# Reading a Binder Interface, One Mutation at a Time

Target, DUF4907 domain-containing protein from Filimonas: MLLAVVSCKEQKKKESPDDLLPIELKLVQLGEGQWGYDIYVDHKMYIKQDRIPAVSGLHAFVSKEEAEKTGKLVVEKIKKGQVPALSKAEIQQLNITIK

Starting binder, a minibinder of 90 residues: MARRARGGSADDERLLRALERALRRLLRREPRFRRMKRRLRRLADEDDGEETVLQFLLSMDPGVAALADRMPDPRLQRRAARVARRVIRQ

Backbone model:
Amino acid sequence: MLLAVVSCKEQKKKESPDDLLPIELKLVQLGEGQWGYDIYVDHKMYIKQDRIPAVSGLHAFVSKEEAEKTGKLVVEKIKKGQVPALSKAEIQQLNITIK
Amino acid sequence: MARRARGGSADDERLLRALERALRRLLRREPRFRRMKRRLRRLADEDDGEETVLQFLLSMDPGVAALADRMPDPRLQRRAARVARRVIRQ
């Protein structure tokens, strides 16, 4: 009966760089020429962005690239512990196309 | 000029009330809000900050965002932003 392995030489896990909360930015196509992004923190949905923030009206990003550069700015804010909100000025500085 | 408070205005009030309830539920359930509450309040006091706060809160919950999709009119969106400010200050 070798069914119980009681060897207790479990290596213990010291917190490693891989234990930093993972942040994933996933680009999402919402329709033809319509893009958004999802951001996950620690594998949980953190932000679902289906419109360009801080502009009047309901406008999706027109390209994957513009959605990505916007989402990357939000990810950087999360990494810095900032409120991950984007102002109108920040959107303007990213040169986002408003269709 | 006749006052036409019915129709669109009544629908607007219903949407704004539904948005307020949805925002209160979101903020009650969202641990991240407690950590950023004061910073969100300061942000709301800046120029155009109410809209910035509203848009961030919409990004936290698809159900709340869906309500805002039914408010395409810019005047109604500004009212929605004021609702968001009121909710985060309570």
């Amino acid at each position: 009966m070798l069914l119980a392995v009681v060897s207790c030489k479990e290596q213990k896990k010291k917190e490693s760089p891989d234990d930093l909360l993972p942040i994933e930015l996933k680009l999402v196509q919402l329709g033809e020429g319509q893009w958004g992004y999802d951001i996950y923190v620690d594998h949980k949905m953190y932000i679902k962005q289906d419109r360009i923030p801080a502009v009047s009206g309901l406008h999706a990003f027109v390209s994957k690239e513009e959605a990505e550069k916007t989402g990357k700015l939000v990810v950087e804010k999360i990494k810095k512990g900032q409120v991950p909100a984007l102002s109108k000025a920040e959107i303007q500085q990213l040169n986002i196309t408003i269709k | 000029m006749a006052r036409r408070a019915r129709g669109g205005s009544a629908d607007d009030e219903r949407l704004l009330r539904a948005l307020e309830r949805a925002l209160r539920r979101l903020l009650r359930r969202e641990p991240r809000f407690r950590r950023m509450k004061r910073r969100l309040r300061r942000l709301a006091d800046e120029d155009d900050g109410e809209e910035t706060v509203l848009q961030f809160l919409l990004s936290m919950d698809p159900g709340v965002a869906a309500l805002a999709d039914r408010m395409p009119d810019p005047r109604l969106q500004r009212r929605a932003a004021r609702v968001a400010r009121r909710v985060i200050r309570q």

All structures and all effects on binding below are computed, taken from a structure prediction model's view of the interface; none is measured.

## 1. Position 74

The mutation is proline 74 to threonine, in helix 5 of the binder. Pro74 has no steady contact with the target. Is binding better after this change, or not?

Prediction: Not. It's worse. Thr74 makes no steady contact either, and the binder's Asp69 no longer packs against target Leu58. Perhaps the loss of proline's stiffness matters, but the contacts don't settle it.

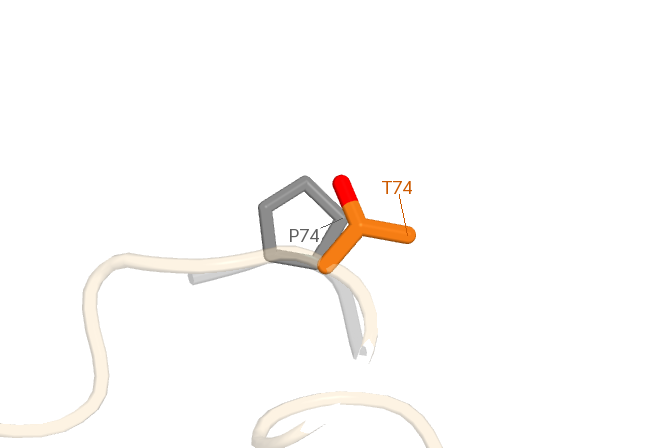
Proline 74 to threonine, with the old binder laid onto the new pose: old side chain gray, new one orange; target residues would be blue, but none is close enough to be drawn. Throughout, dashed lines are the polar contacts of just the one model drawn; the description keeps to bonds found in a majority of the models.

## 2. Positions 39, 52, 59 and 65

Four mutations come together: arginine 39 to proline, threonine 52 to isoleucine, serine 59 to glutamine and alanine 65 to arginine. In the parent, Arg39's side chain hydrogen-bonds to the backbone of target Gly81 and packs on Val83. Thr52 packs on Ala85 and Ser87, Ser59 pairs backbone to backbone with Lys48, and Ala65 only grazes Arg51. My colleague thinks this mutant binds more poorly than the parent. Is that true?

Prediction: Yes, your colleague is right; binding is weaker. Arg65 gains a salt bridge with target Asp50 but sits near the like-charged Arg51. Ile52 keeps its contacts, while Gln59 has only loose ones. Pro39 cannot replace arginine's side-chain hydrogen bond, a likely cost, though four joint changes leave the blame unassigned.

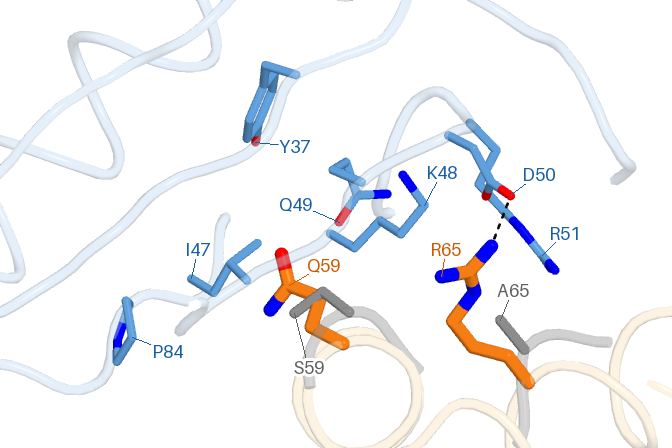
Serine 59 to glutamine and alanine 65 to arginine, with target Tyr37, Ile47, Lys48, Gln49, Asp50, Arg51 and Pro84.

## 3. Position 74 again

Here the mutation is proline 74 to histidine, from the same parent, where Pro74 has no steady target contact. Is the mutant likely to gain or lose affinity?

Prediction: Likely to lose affinity. His74 makes a faint contact with target Ser56, which evidently doesn't compensate. As with threonine, losing the rigid proline may be the cost.

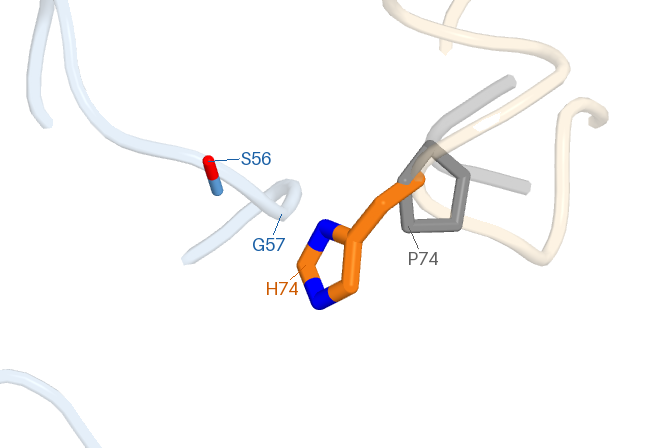
Proline 74 to histidine, with target Ser56 and Gly57.

## 4. Position 59

The mutation is serine 59 to isoleucine. Ser59 lies in helix 3, its backbone hydrogen-bonded to the backbone of target Lys48. Does the change reduce affinity?

Prediction: Yes, affinity seems to fall sharply. The model no longer settles on a trustworthy placement for the binder, so no new contacts can be read. Isoleucine's bulk is a likely problem where the two backbones run close.

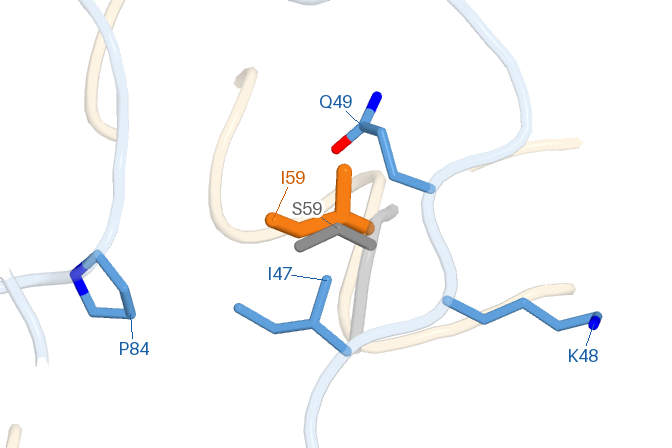
Serine 59 to isoleucine, with target Ile47, Lys48, Gln49 and Pro84.

## 5. Position 59, made smaller

Now serine 59 becomes alanine, in the same parent with the same backbone pairing to Lys48. Is binding better, or not?

Prediction: Not. It's worse, though without the collapse seen with isoleucine. Ala59 keeps the backbone hydrogen bond with Lys48; elsewhere, Asp69 stops packing on target Leu58. The contacts at position 59 itself don't explain the drop.

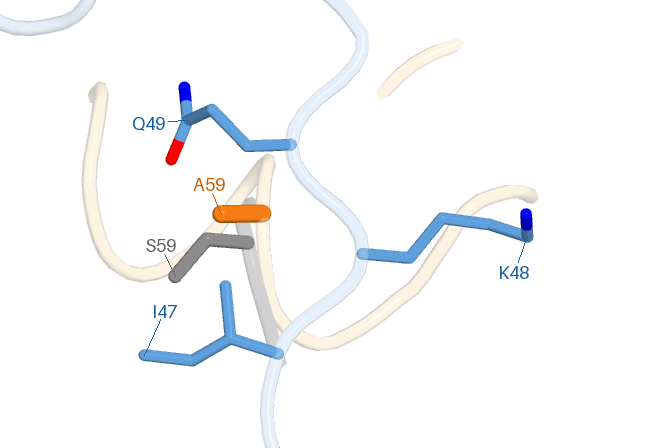
Serine 59 to alanine, with target Ile47, Lys48 and Gln49.

## 6. Position 65

The mutation is alanine 65 to phenylalanine, in helix 4. Ala65 makes only a slight contact with target Arg51. A colleague expects this mutant to bind more poorly than the parent; is that so?

Prediction: Yes, your colleague is right, and the loss is large. Phe65 does pack on Arg51, but Asp69 loses its packing on Leu58. A big, greasy ring probably suits this charged patch badly.

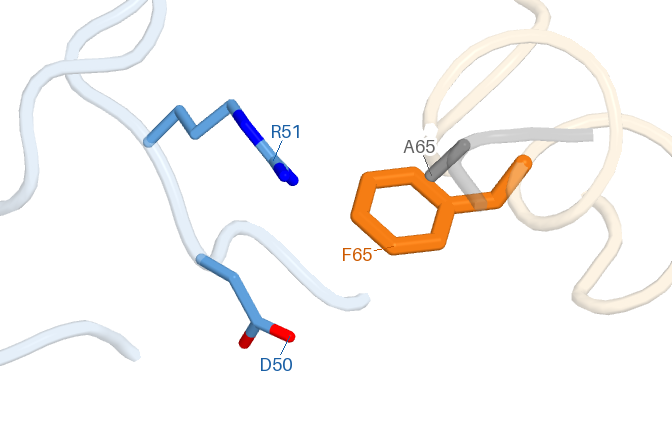
Alanine 65 to phenylalanine, with target Asp50 and Arg51.

## 7. Positions 32, 36, 52 and 60

Arginine 32 to isoleucine, methionine 36 to alanine, threonine 52 to valine and methionine 60 to tyrosine are made together. Arg32 packs on target Tyr46 and its side chain hydrogen-bonds to that residue's backbone. Met36 packs on Val83, Thr52 on Ala85 and Ser87, and Met60 lightly touches Tyr46. Is this mutant likely to gain or lose affinity?

Prediction: Likely to lose affinity, and by a wide margin. No reliable binding arrangement emerges. Isoleucine cannot make Arg32's side-chain hydrogen bond and alanine offers less surface than Met36, but the share of each mutation is unknown.

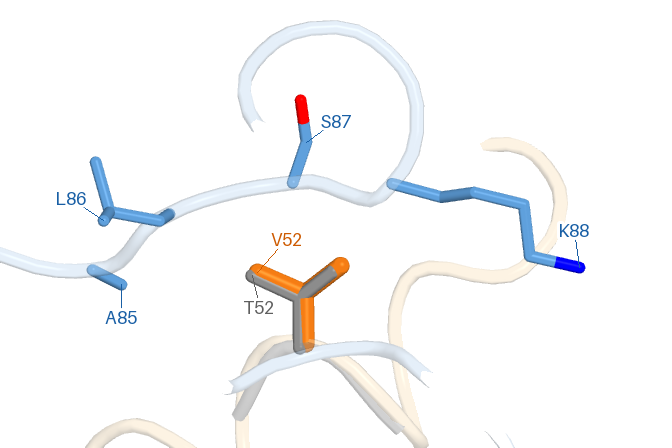
Threonine 52 to valine, the mutant laid onto the earlier design's pose, with target Ala85, Leu86, Ser87 and Lys88.

## 8. Positions 56, 59, 62 and 65

This mutant combines phenylalanine 56 to leucine, serine 59 to tryptophan, proline 62 to tyrosine and alanine 65 to glutamine. Phe56 packs on target Val83, Pro84 and Ala85, and Ser59 pairs its backbone with Lys48. Pro62 and Ala65 just reach Lys48 and Arg51. Do these changes reduce affinity?

Prediction: Yes, affinity seems to drop heavily, with the binder's position left uncertain. Tryptophan's size at position 59 is a plausible culprit, in line with the isoleucine result, but the set cannot prove it.

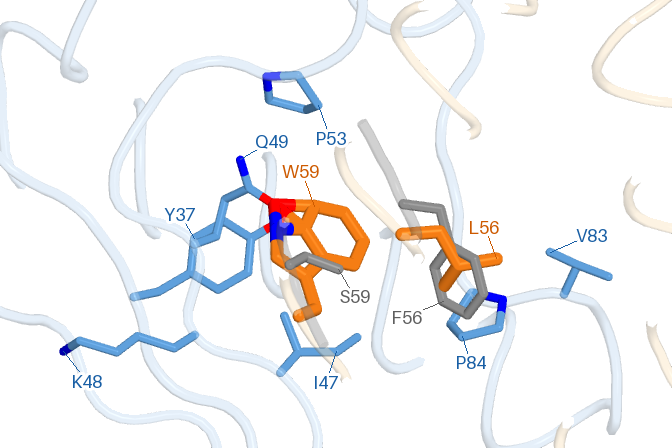
Serine 59 to tryptophan and phenylalanine 56 to leucine, with target Tyr37, Ile47, Lys48, Gln49, Pro53, Val83 and Pro84.

## 9. Position 56

One mutation, phenylalanine 56 to glutamine, replaces the helix 3 ring that packs on target Val83, Pro84 and Ala85. Is binding better, or not?

Prediction: Not. It's far worse, and the model loses confidence in how the binder docks. Polar glutamine is probably a poor partner for this nonpolar patch.

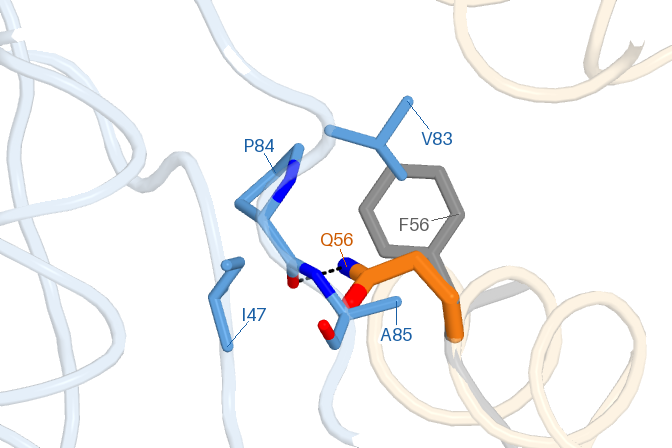
Phenylalanine 56 to glutamine, with target Ile47, Val83, Pro84 and Ala85.

## 10. Position 60

The mutation is methionine 60 to valine, in helix 3, where Met60 lightly touches target Tyr46. My colleague thinks the mutant binds more poorly than the parent. Do you agree?

Prediction: No, it binds more strongly. Val60 lightly touches both Tyr46 and Ile47, although Asp69 gives up its packing on Leu58. A compact nonpolar side chain may simply fit better here. This mutant becomes the parent.

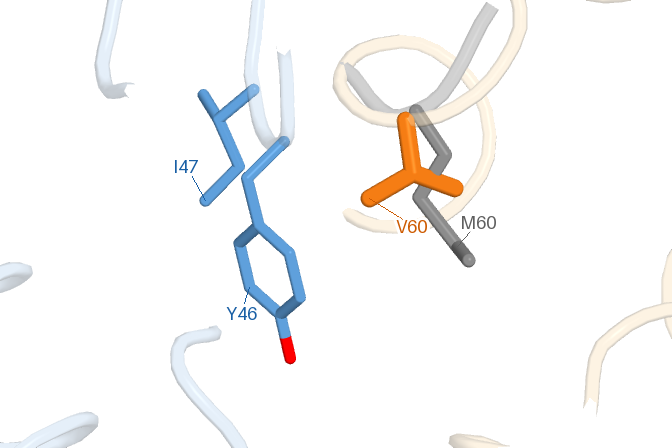
Methionine 60 to valine, with target Tyr46 and Ile47.

## 11. Positions 43, 48, 51 and 56

To the new parent are added leucine 43 to phenylalanine, aspartate 48 to asparagine, glutamate 51 to aspartate and phenylalanine 56 to leucine. Leu43 grazes target Val83 and Ala85, Asp48 sits near Lys88, Glu51 has no steady contact, and Phe56 packs on Val83, Pro84 and Ala85. Is affinity likely to be gained or lost?

Prediction: Likely lost, and badly; again no dependable pose results. Asparagine removes a negative charge near Lys88, and leucine removes the ring at 56. Either could hurt, but they are not separated here.

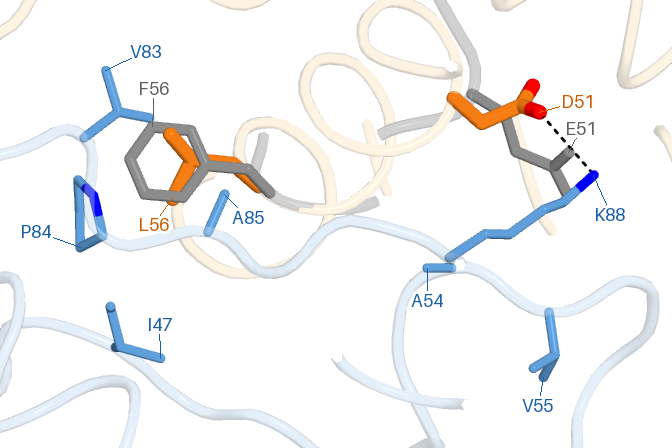
Phenylalanine 56 to leucine and glutamate 51 to aspartate, with target Ile47, Ala54, Val55, Val83, Pro84, Ala85 and Lys88.

## 12. Position 52

The mutation is threonine 52 to isoleucine alone. Thr52, in helix 3, packs on target Ala85 and Ser87. Does this reduce affinity?

Prediction: Yes, affinity seems to decrease. Ile52 still packs on Ala85 and Ser87, and Val60 now packs on Tyr46. Since contacts are kept, the loss may reflect a preference for a polar side chain here.

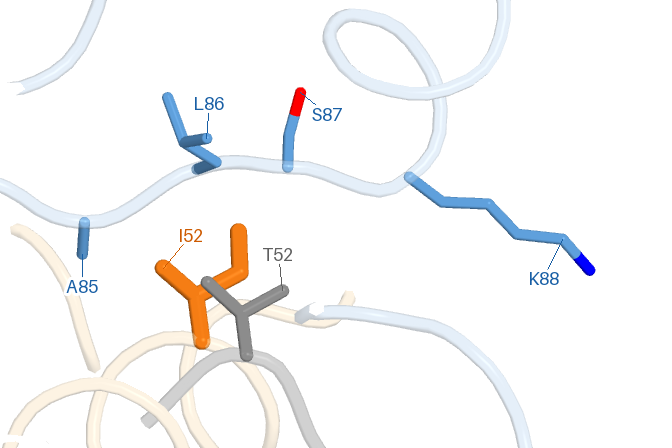
Threonine 52 to isoleucine, with target Ala85, Leu86, Ser87 and Lys88.

## 13. Position 68

Alanine 68 to glycine is a change in helix 4, at a residue with no steady target contact. Is binding better, or not?

Prediction: Not better; about unchanged. Gly68 comes just within reach of target Leu58. With so little contact before or after, a small effect is unsurprising. The parent stays.

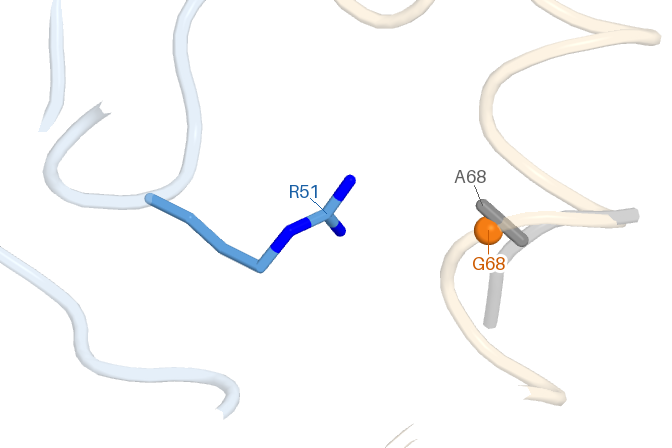
Alanine 68 to glycine, with target Arg51.

## 14. Positions 48, 51, 55 and 59

Four mutations arrive together: aspartate 48 to glutamate, glutamate 51 to arginine, glutamine 55 to aspartate and serine 59 to alanine. Asp48 lightly touches target Lys88 and Glu51 touches nothing steadily. Gln55 brushes Arg51, Pro53 and Ala54, while Ser59 keeps its backbone pairing with Lys48. Is it true, as a colleague thinks, that this mutant binds more poorly?

Prediction: No, it binds more strongly. Glu48 forms a salt bridge with Lys88. The side chains of Arg51 and Asp55 hydrogen-bond to the backbones of target Val55 and Ala54, and Ala59 retains the Lys48 pairing. These added polar contacts plausibly help, but the gain belongs to the set. All four mutations enter the parent.

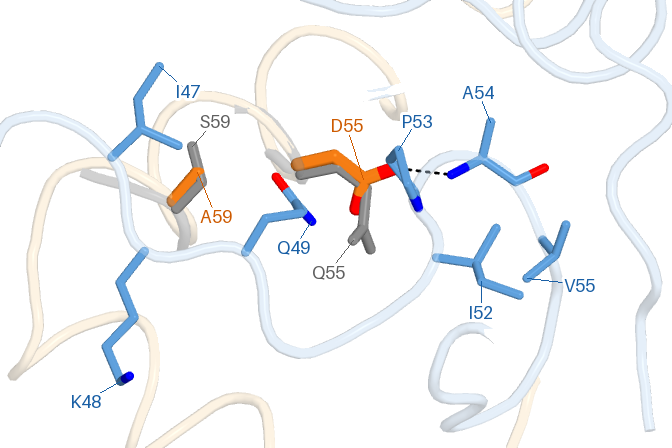
Serine 59 to alanine and glutamine 55 to aspartate, with target Ile47, Lys48, Gln49, Ile52, Pro53, Ala54 and Val55.

## 15. Position 52 in the new parent

Threonine 52 to isoleucine is tried again, now where Thr52 packs on target Ala85. Is affinity likely to be gained or lost?

Prediction: Likely lost. Ile52 packs on Ala85, Leu86 and Ser87, yet Pro74 no longer packs on Ser56. More nonpolar contact does not rescue isoleucine, which again hints that this site prefers polarity.

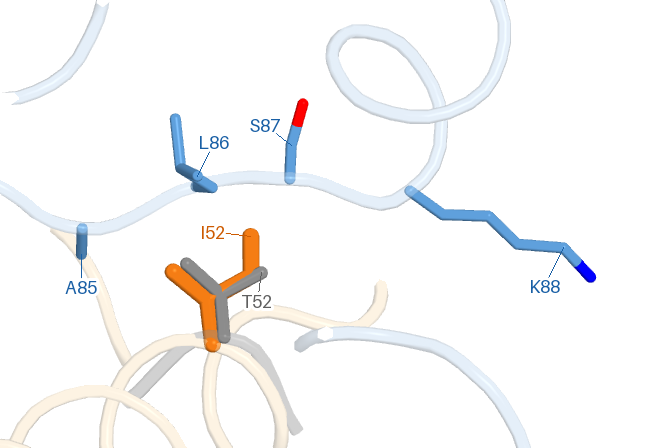
Threonine 52 to isoleucine in the later parent, with target Ala85, Leu86, Ser87 and Lys88.

## 16. Position 60, made larger

The mutation is valine 60 to phenylalanine. Val60 packs on target Tyr46. Does the change reduce affinity?

Prediction: Yes, affinity seems to fall steeply. Phe60 packs on Tyr46 and Ile47, but the binder's Pro72, Pro74 and Gln77 lose their contacts with Leu58, Ser56 and Gly57. The larger ring probably shifts the binder's seating.

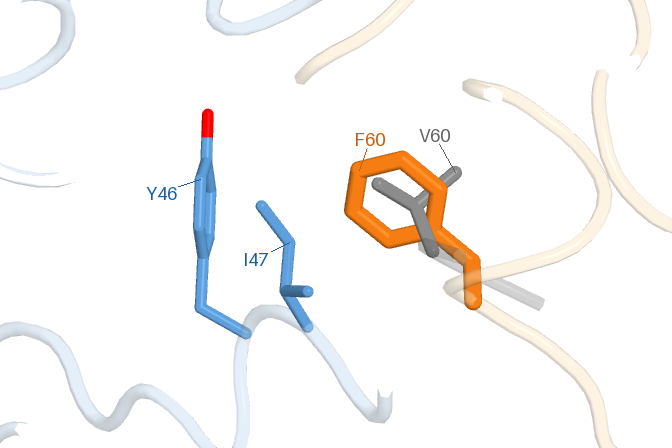
Valine 60 to phenylalanine, with target Tyr46 and Ile47.

## 17. Position 65 in the new parent

Alanine 65 to arginine now stands alone, at a site with no steady target contact. Is binding better, or not?

Prediction: Better, yes. Arg65 packs on target Lys48, and the binder's Leu58 packs on target Arg51. Asp69 comes close to like-charged Asp50. Arginine beside lysine is not an obvious gain, so the contacts leave the improvement only partly explained. This mutant becomes the parent.

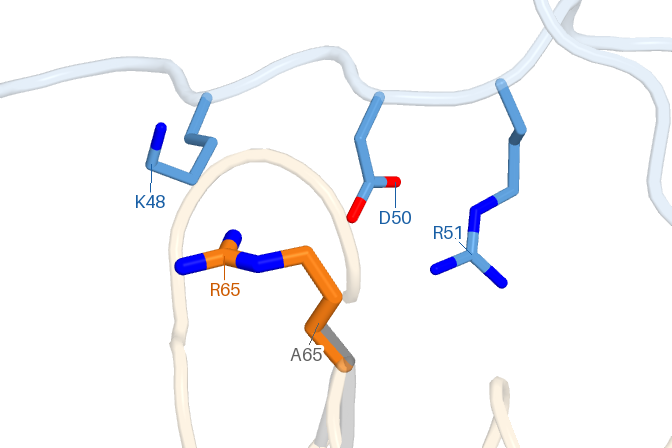
Alanine 65 to arginine, with target Lys48, Asp50 and Arg51.

## 18. Position 52, made acidic

The mutation is threonine 52 to glutamate. Thr52 loosely touches target Ala85, Leu86, Ser87 and Lys88. A colleague says the mutant binds more poorly than the parent; what is your opinion?

Prediction: No, binding is comparable. Glu52 packs on Ala85, Leu86 and Ser87 but lies near the like-charged target Glu90. Those effects may cancel. The parent is kept.

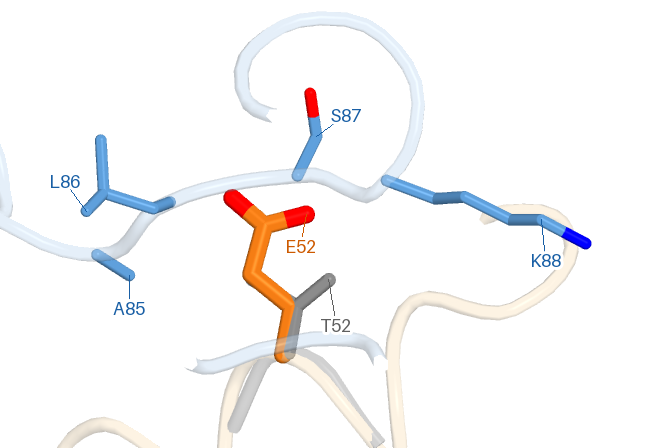
Threonine 52 to glutamate, with target Ala85, Leu86, Ser87 and Lys88.

## 19. Position 51

The mutation is arginine 51 to leucine, in the binder's helix 3. The side chain of Arg51 hydrogen-bonds to the backbone of target Val55. Is affinity likely to be gained or lost?

Prediction: Likely lost. Leu51 packs on target Ala54, and Thr52 gains a side-chain hydrogen bond to the backbone of Leu86. Leucine's nonpolar side chain cannot make arginine's hydrogen bond, a probable reason for the drop.

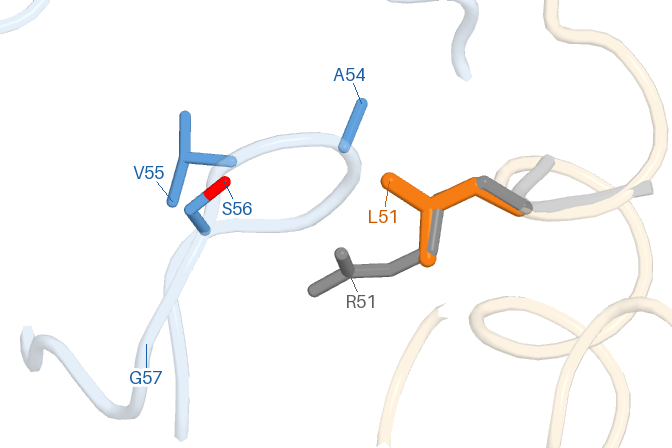
Arginine 51 to leucine, with target Ala54, Val55, Ser56 and Gly57.

## The final design

The best design is the mutant from trial 17, predicted to bind far better than the starting binder. It carries valine 60, glutamate 48, arginine 51, aspartate 55, alanine 59 and arginine 65.

Final binder: MARRARGGSADDERLLRALERALRRLLRREPRFRRMKRRLRRLADEDEGERTVLDFLLAVDPGVRALADRMPDPRLQRRAARVARRVIRQ

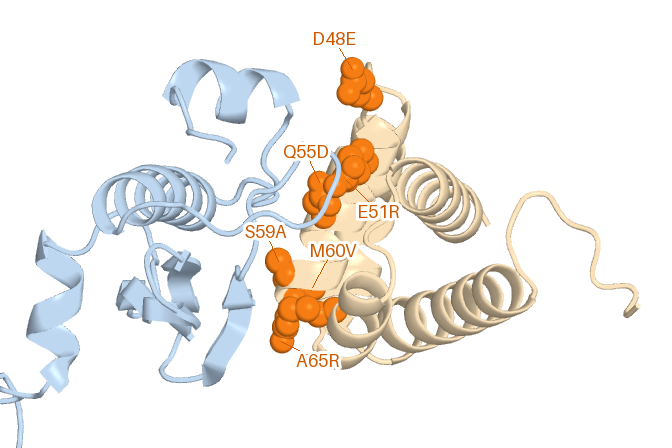
The whole final complex, target pale blue and binder pale orange, with the side chains that differ from the start as orange spheres.

## What this target wants from a binder

The predictions favor an aromatic ring at binder position 56, set against target Val83, Pro84 and Ala85; glutamine there is strongly disfavored, and leucine appears only in losing combinations. Position 60 favors compact valine near Tyr46, not phenylalanine.

Position 59 needs a small residue beside Lys48. Isoleucine is strongly disfavored; alanine loses alone but is tolerated within a winning set. Position 52 accepts threonine or glutamate and disfavors isoleucine.

Arginine suits position 51, where it reaches the backbone of Val55. Acidic residues at 48 and 55 look useful near Lys88 and Ala54, though their separate effects are untested. Arginine at 65 helps in the later parent, while phenylalanine fails in the original one. Proline is best left at 74.

Arg32, Met36 and Arg39 hold contacts with Tyr46, Val83 and Gly81 in the final model; they change only in losing groups, so keeping them is prudent rather than proven. Above all, avoid bulk where the backbones pair, and don't assume that more contact means better predicted binding.